# A minibinder against an XRE-family helix-turn-helix regulator

An isoleucine stands where a short loop runs into a helix, offering a binder both a hydrophobic side chain and a backbone to hydrogen-bond with. It belongs to the target, a *Paraburkholderia* transcriptional regulator with an XRE-family helix-turn-helix domain. All structures and outcomes described here are computed, and none is measured.

Target sequence: MSYGDVLKEIITKRRRELGLTQREFARRADLAHVTICALERGDMRDPKISTLRAIAGALDIDVLLLVMGRATAHEPAWPLRTSRSAIESLAEPYRSLLDGLVATFVRDCHRITDQDLR

Starting binder: SDIDEIILEIFLYLILELFRDDTDEKDLTVKDVIELAPIMMKKFLENGDVDIEEVYEEFIEELFQ

Modelled complex:
Amino acid sequence: MSYGDVLKEIITKRRRELGLTQREFARRADLAHVTICALERGDMRDPKISTLRAIAGALDIDVLLLVMGRATAHEPAWPLRTSRSAIESLAEPYRSLLDGLVATFVRDCHRITDQDLR
Amino acid sequence: SDIDEIILEIFLYLILELFRDDTDEKDLTVKDVIELAPIMMKKFLENGDVDIEEVYEEFIEELFQ
Repeated sequence: MSYGDVLKEIITKRRRELGLTQREFARRADLAHVTICALERGDMRDPKISTLRAIAGALDIDVLLLVMGRATAHEPAWPLRTSRSAIESLAEPYRSLLDGLVATFVRDCHRITDQDLR
Repeated sequence: SDIDEIILEIFLYLILELFRDDTDEKDLTVKDVIELAPIMMKKFLENGDVDIEEVYEEFIEELFQ
């Protein structure tokens, strides 16, 4: 399946779960109705990230999951598709490597944010 | 492998969240983000760390040449 086909399946299913017409969805996302039609035909194969964010906001789903092409009603509080249990079961040295990666990025994000407060 | 997928997802998350405003302003697409995350991952695996802001900025410069 292409990315466009996967994306349309996720979006159409979620829109219907919310009881939205395509026009109501387009209005929520602040997108043209023709854009929603193209999405739900599977024709939007490389959307802009800003378009996916608008879609995600209108459908109350995580934009990361749209980027990855995953249906995910069950991953709202964990920002990753990979389960916590899969991470917790990692053997050394892989657990230490992953921990270092995450710590580095969290530290760098906090440093950038704190610089704005100076 | 499972660890590679975990690392890739972390980089995807960080690109989407840390550079949220810039990705929107620069009109980056899904393909751009999917291409960037492995670059960050490769540098991390080679060196044990990565300067994600530097890699992002270099990628953006190359993208818009």

The binder's first helix runs along the target, its following loop meets target residues Asp46 to Ile49, and its second helix begins against target Tyr3 and Leu52. Each mutant is compared with the reference, the best design so far. Mutations always concern the binder, and target residues are marked as such.

## Tyrosine in place of both Arg20 and Thr29

This mutant is computed to be strongly unfavorable, with no reliable pose. In the reference, Arg20 rests against target Arg53 despite their like charges, while Thr29 hydrogen-bonds to target Asp46 and touches Pro47 and Lys48. A ring may be too bulky for that loop, though either mutation could be responsible.

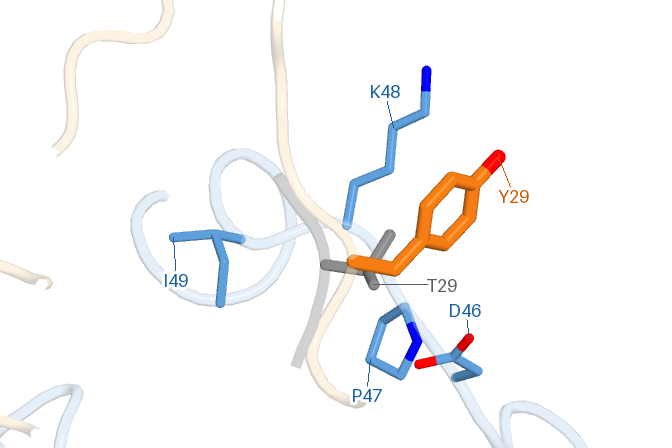
Tyrosine in place of Thr29 near target Asp46 to Ile49, with the old side chain gray, the new one orange and target residues blue. Only one of the repeated predictions is pictured each time, with dashes for its possible hydrogen bonds; the text follows the consensus of the predictions, so the two can differ.

## Aspartate in place of Glu9, methionine in place of Leu16, isoleucine in place of Val30

The trio comes out far behind in the prediction and finds no dependable placement. Glu9 forms a salt bridge with target Arg81, Leu16 covers target Ile49, Leu64 and Val67, and Val30 nestles among target Tyr3, Pro47 and Leu52. Each replacement keeps the chemistry but alters reach or shape, suggesting that fit matters.

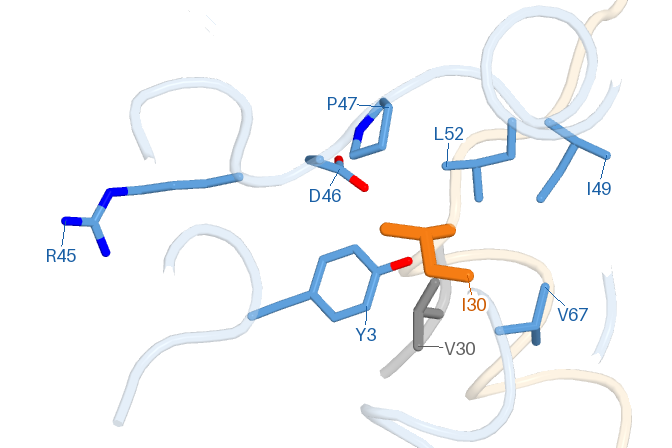
Isoleucine in place of Val30, among target Tyr3, Pro47 and Leu52.

## Glycine in place of Arg20, glutamate in place of Asp27, alanine in place of Val30

These mutations are expected to reduce affinity sharply, and the pose is uncertain. Glutamate retains the charge with which Asp27 pairs with target Lys48. Alanine offers less packing surface, and glycine may loosen the first helix, but their effects cannot be separated.

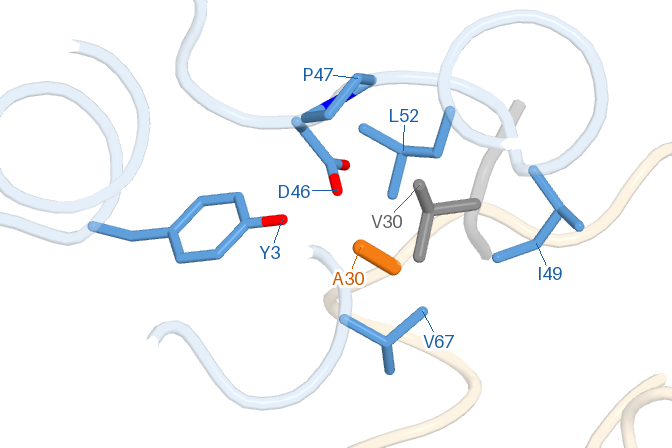
Alanine in place of Val30, near target Tyr3, Pro47 and Leu52.

## Isoleucine in place of Leu14, histidine in place of Leu28

The prediction puts this pair far behind. His28 keeps the backbone hydrogen bond to target Ile49, but the binder shifts. Positions 10 and 14 lose target Phe105, and Thr23 and Asp24 lose their polar links to target Arg53. The backbone bond alone evidently does not fix the pose.

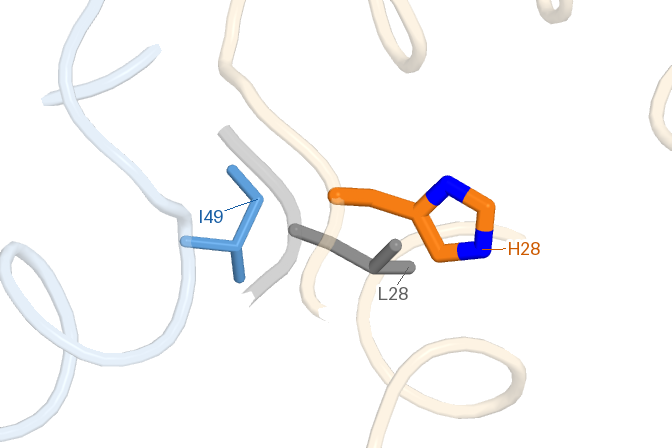
Histidine in place of Leu28, beside target Ile49.

## Valine in place of Ile3, arginine in place of Phe11, isoleucine in place of Leu28

This combination is computed to be unfavorable. Ile3 lies against target Leu90, Tyr94 and Leu98, and Phe11 against target Leu101. In the shifted pose, neither the shorter valine nor the charged arginine holds that hydrophobic surface, while Ile28 preserves the backbone bond.

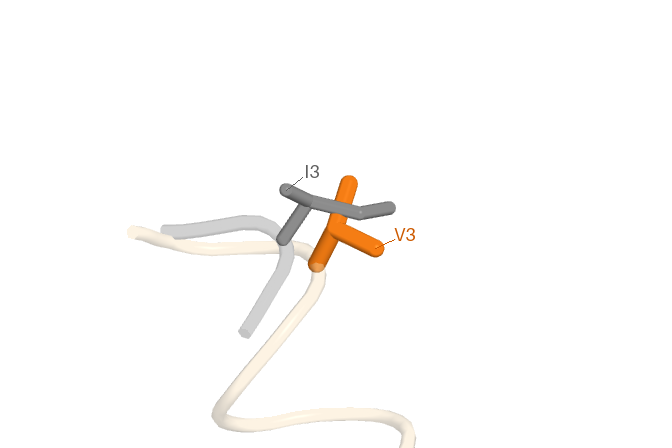
Valine in place of Ile3, with the old binder laid onto the new pose and no target residue near enough to draw.

## Arginine in place of Glu5, histidine in place of Tyr13, tyrosine in place of Leu28

A large drop in affinity is predicted, with no trustworthy pose. In the reference, Glu5 has no lasting target contact, Tyr13 only grazes target Leu64, and Leu28 binds through its backbone. These contacts do not explain the result.

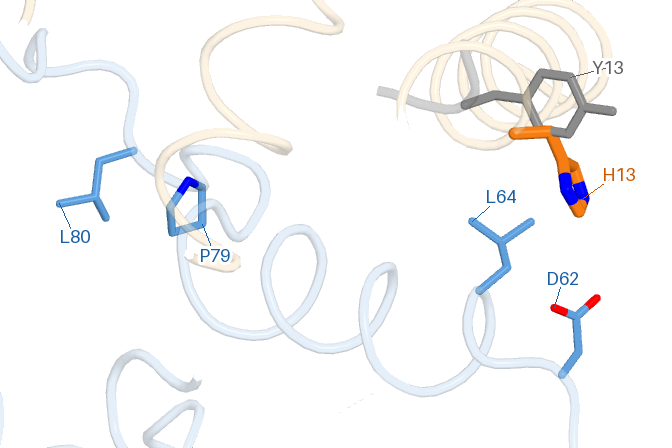
Histidine in place of Tyr13, near target Leu64, Pro79 and Leu80.

## Isoleucine in place of Tyr13, tryptophan in place of Asp27, leucine in place of Phe44

The mutant comes out behind in the prediction. Ile13 gains packing against target Leu64 and Leu44 keeps target Leu101, but uncharged Trp27 forfeits the salt bridge to target Lys48, a plausible cost. As the binder moves, Glu25 replaces Thr23 and Asp24 as polar partner of target Arg53.

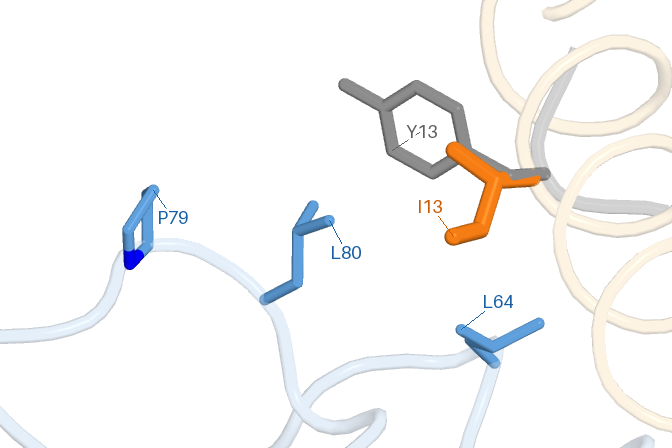
Isoleucine in place of Tyr13, near target Leu64, Pro79 and Leu80.

## Aspartate in place of Glu9, asparagine in place of Val30

Together these are computed to be highly unfavorable, leaving the pose unresolved. Asparagine brings a polar amide to the largely nonpolar hollow that Val30 fills, where it may lack hydrogen-bond partners. The shortened acid at position 9 could also contribute.

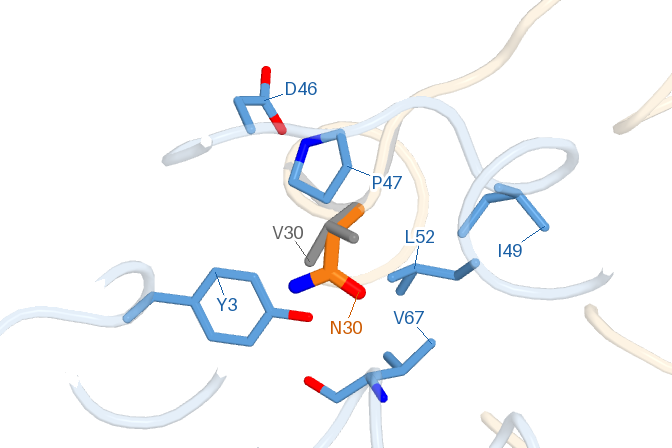
Asparagine in place of Val30, laid onto the earlier pose near target Tyr3, Pro47 and Leu52.

## Serine in place of Glu9, tyrosine in place of Lys26, glycine in place of Lys31

This set is expected to enhance affinity and becomes the reference. Ser9 still touches target Met68 but gives up the links to target Arg81 and Thr82. Tyr26 makes no steady contact, and Gly31 keeps the backbone bond to target Asp46. The binder resettles, bringing Leu12 onto target Val67, and Val30 and Ile34 onto target Arg70. This new packing may outweigh the lost salt bridge, though no single mutation can be credited.

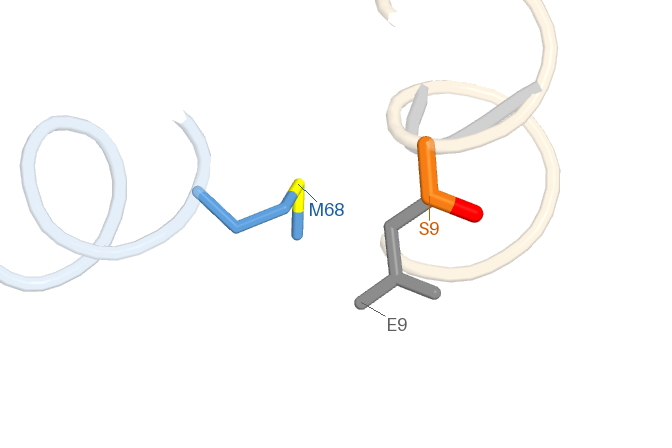
Serine in place of Glu9 beside target Met68, with the old binder laid onto the new pose.

## Valine in place of Ser9, tyrosine in place of Asp24, tryptophan in place of Thr29

Against the new reference, this mutant falls far behind in the prediction. Val9 keeps target Met68, but Tyr24 loses the salt bridge to target Arg53. Trp29 still lies on the target loop without threonine's hydrogen bond to Asp46. The pose also shifts, pulling Leu12 off target Val67 and Met68.

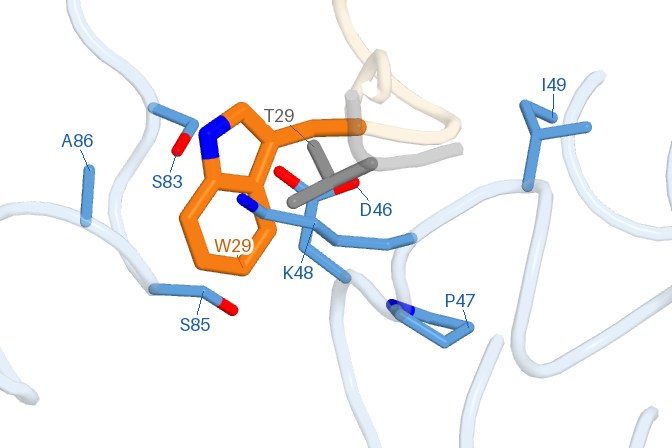
Tryptophan in place of Thr29, beside target Asp46 to Ile49.

## Isoleucine in place of Leu12, alanine in place of Leu16

The pair is expected to reduce affinity. Ile12 keeps target Val67 but loses Met68, and Ala16 keeps target Ile49 but loses Leu64 and Val67. The binder shifts, and Val30 leaves target Leu52 and Arg70. Thinner coverage of the hydrophobic face is a likely cause.

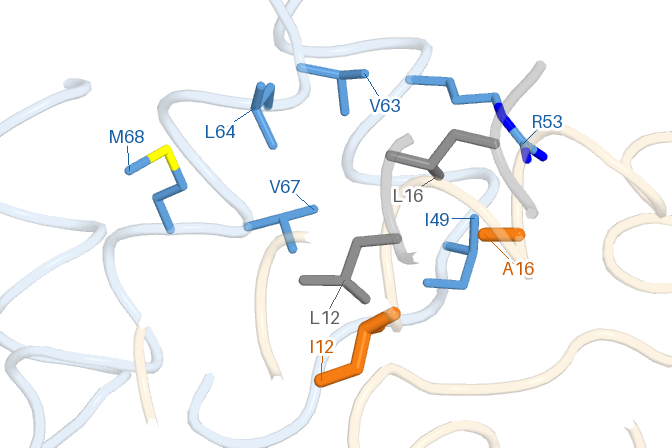
Isoleucine in place of Leu12 and alanine in place of Leu16, facing target Ile49, Leu64, Val67 and Met68.

## Alanine in place of Leu16, glutamate in place of Asp27, histidine in place of Ile34

The computed outcome is very unfavorable, and no convincing pose emerges. Alanine again removes the side chain that spans target Ile49, Leu64 and Val67. Histidine puts a polar ring where Ile34 meets target Arg70, which may compound the loss, while glutamate conserves the charge at position 27.

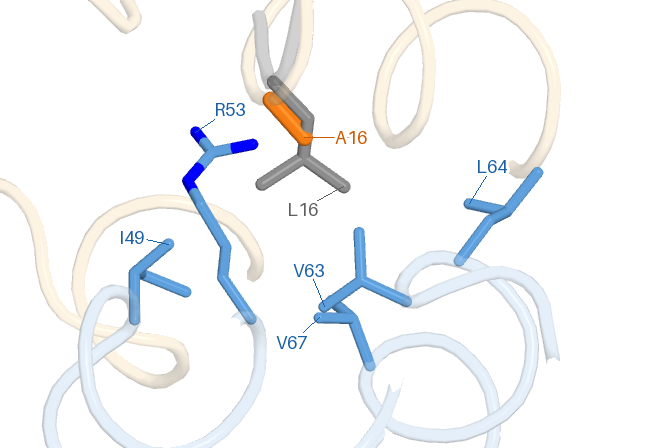
Alanine in place of Leu16, laid onto the earlier pose near target Ile49, Leu64 and Val67.

## Phenylalanine in place of Leu12, proline in place of Val33, valine in place of Ile34

Predicted affinity falls steeply, with no settled pose. Val33 normally touches target Ile49, and proline, lacking a backbone NH, may distort the second helix there. Phenylalanine could also crowd target Val67 and Met68. The smaller change beside target Arg70 cannot be judged separately.

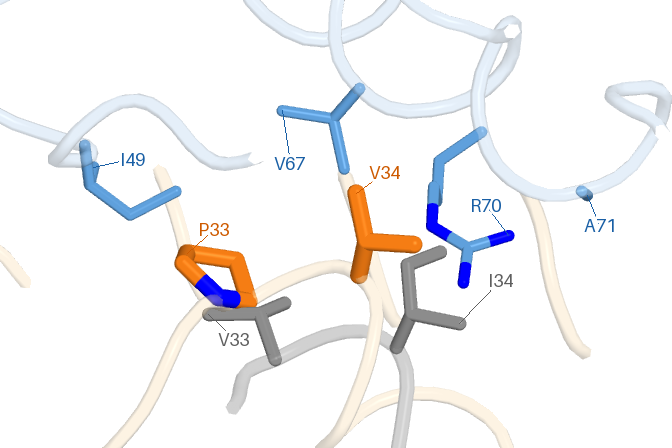
Proline in place of Val33 and valine in place of Ile34, laid onto the earlier pose near target Ile49, Val67, Arg70 and Ala71.

## Alanine in place of Leu28, glutamate in place of Thr29

This loop mutant comes out far behind in the prediction and lacks a reliable pose. Glutamate sets a negative charge where threonine hydrogen-bonds to target Asp46, so repulsion is plausible. Leu28 binds through its backbone, but its side chain may help shape the binder's loop.

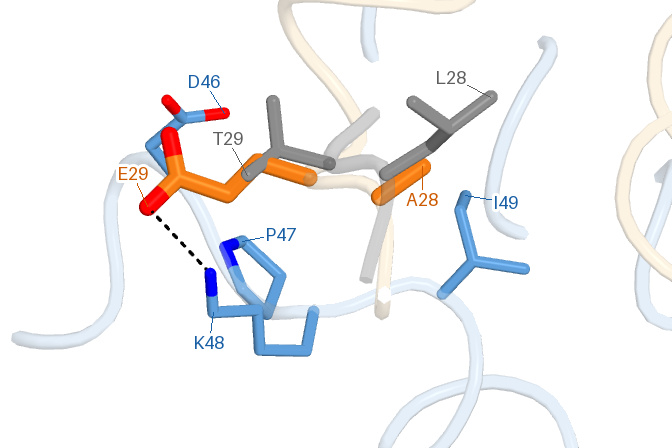
Alanine in place of Leu28 and glutamate in place of Thr29, beside target Asp46 to Ile49.

## Glutamate in place of Asp27, valine in place of Ile34, arginine in place of Met41

These mutations are computed to be favorable and pass into the reference. Glu27 retains the salt bridge to target Lys48, Val34 touches target Ala71 as well as Arg70, and Arg41 has no steady contact. Thr29 regains target Pro47, and Val30 adds target Asp46 and Val67, suggesting closer seating. Glu27 and Val34 both appeared in earlier losing mutants, so a combined outcome says little about each member.

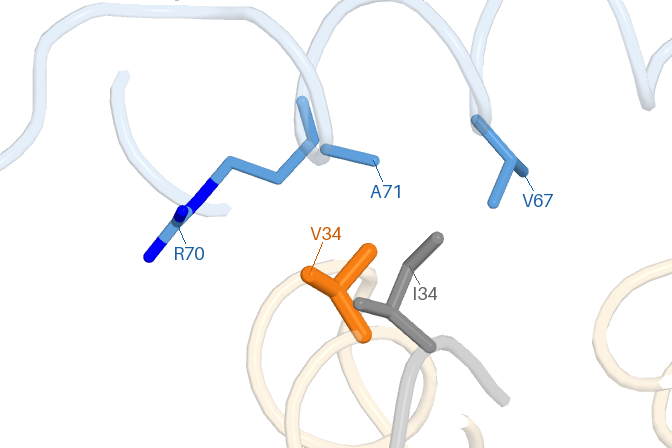
Valine in place of Ile34, near target Val67, Arg70 and Ala71.

## Methionine in place of Leu16, aspartate in place of Glu27, isoleucine in place of Val30

A large loss of affinity is expected. Asp27 keeps the salt bridge, but Met16 trades target Leu64 for Val63 and drops the backbone hydrogen bond to target Arg53. Ile30 trades target Leu52 for Ile49. The longer side chains may displace the binder, whose Leu12 leaves target Met68 and whose Val34 leaves target Ala71.

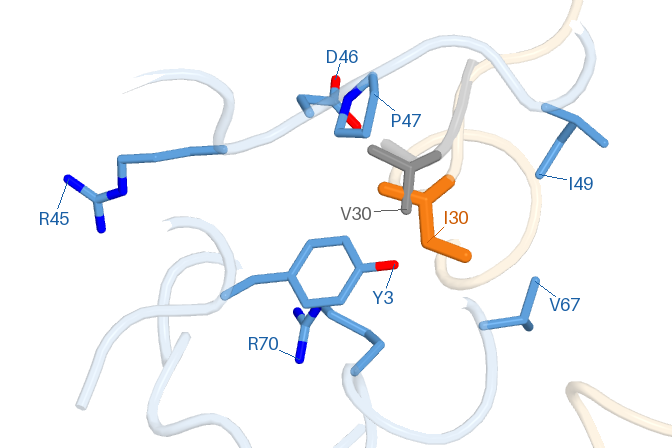
Isoleucine in place of Val30 near target Tyr3, Pro47, Ile49 and Arg70, with the old binder laid onto the new pose.

## Isoleucine in place of Thr23, phenylalanine in place of Tyr56

The mutant comes out ahead in the prediction and is the new reference. Ile23 exchanges a hydrogen bond to target Arg53 for packing on target Ile49, and Asp24 loses its salt bridge to that arginine. Covering the isoleucine may be worth more than these polar links, although Phe56, away from the interface, could act through the fold.

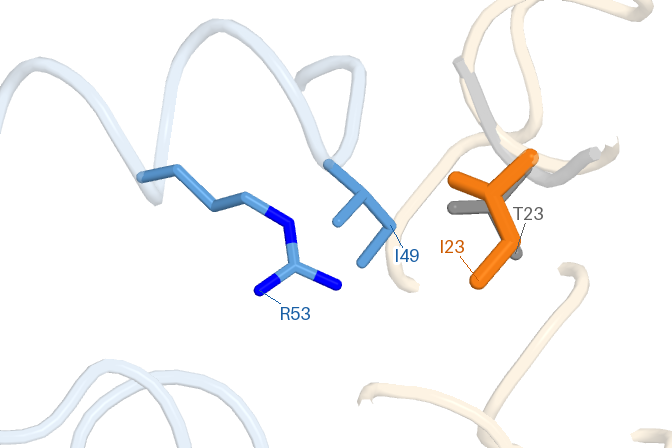
Isoleucine in place of Thr23, beside target Ile49 and Arg53.

## Isoleucine in place of Phe11, arginine in place of Glu25, alanine in place of Val30

Predicted affinity is essentially unchanged, and the reference stands. Positions 11 and 25 have no steady target contact before or after. Ala30 keeps target Tyr3, Arg70 and the backbone bond to Pro47 but sheds its other packing, while Leu8 gains target Met68. Valine's full bulk thus seems dispensable in this background.

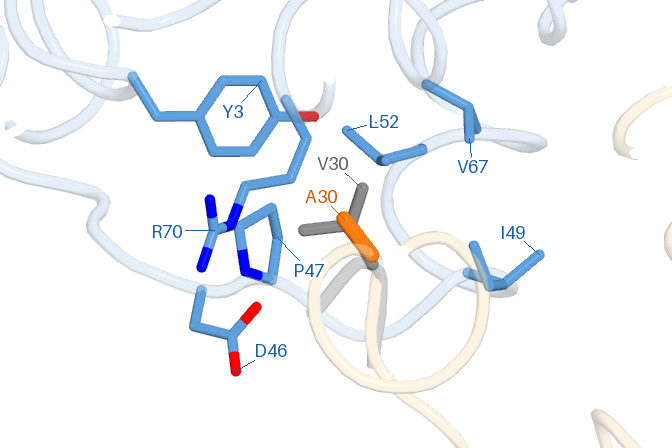
Alanine in place of Val30, near target Tyr3, Pro47 and Arg70.

## The resulting design

The best design carries Ser9, Ile23, Tyr26, Glu27, Gly31, Val34, Arg41 and Phe56. It comes out far ahead of the start in the prediction, with a confidently modelled interface.

Final binder: SDIDEIILSIFLYLILELFRDDIDEYELTVGDVVELAPIMRKKFLENGDVDIEEVFEEFIEELFQ

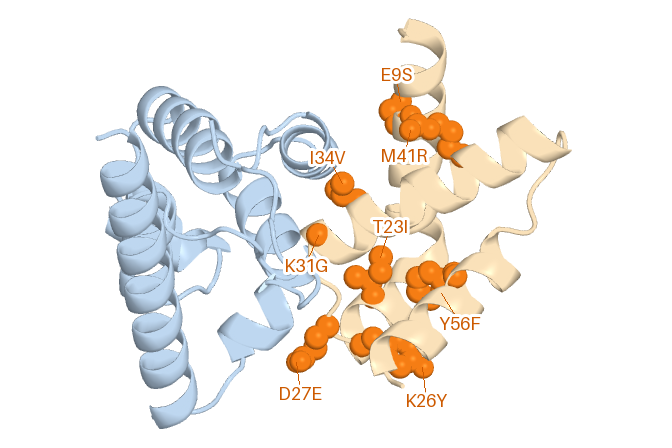
The final complex, with the target pale blue, the binder pale orange and side chains that differ from the start as orange spheres.

## What the target asks of a binder

The predictions favor aliphatic packing on the target's Ile49, Leu64, Val67 and Met68. Binder Leu12 and Leu16 cover this face, Ile23 and Val33 add to the contact with target Ile49, and Ser9 touches target Met68. Val34 meets target Arg70 and Ala71. The starting contacts with target Arg81 to Phe105 are absent from the best design.

Along the target loop, the predictions favor backbone hydrogen bonds from binder positions 28, 30 and 31, to target Ile49, Pro47 and Asp46 respectively. These go with an acid at 27 beside target Lys48, threonine at 29 facing target Asp46, and a small nonpolar residue, valine or alanine, at 30.

The changes to avoid, with the caution that all were tested in combination, are replacing Leu12, Leu16 or Leu28, putting a ring or an acid at 29, making position 30 larger or polar, and placing proline at 33.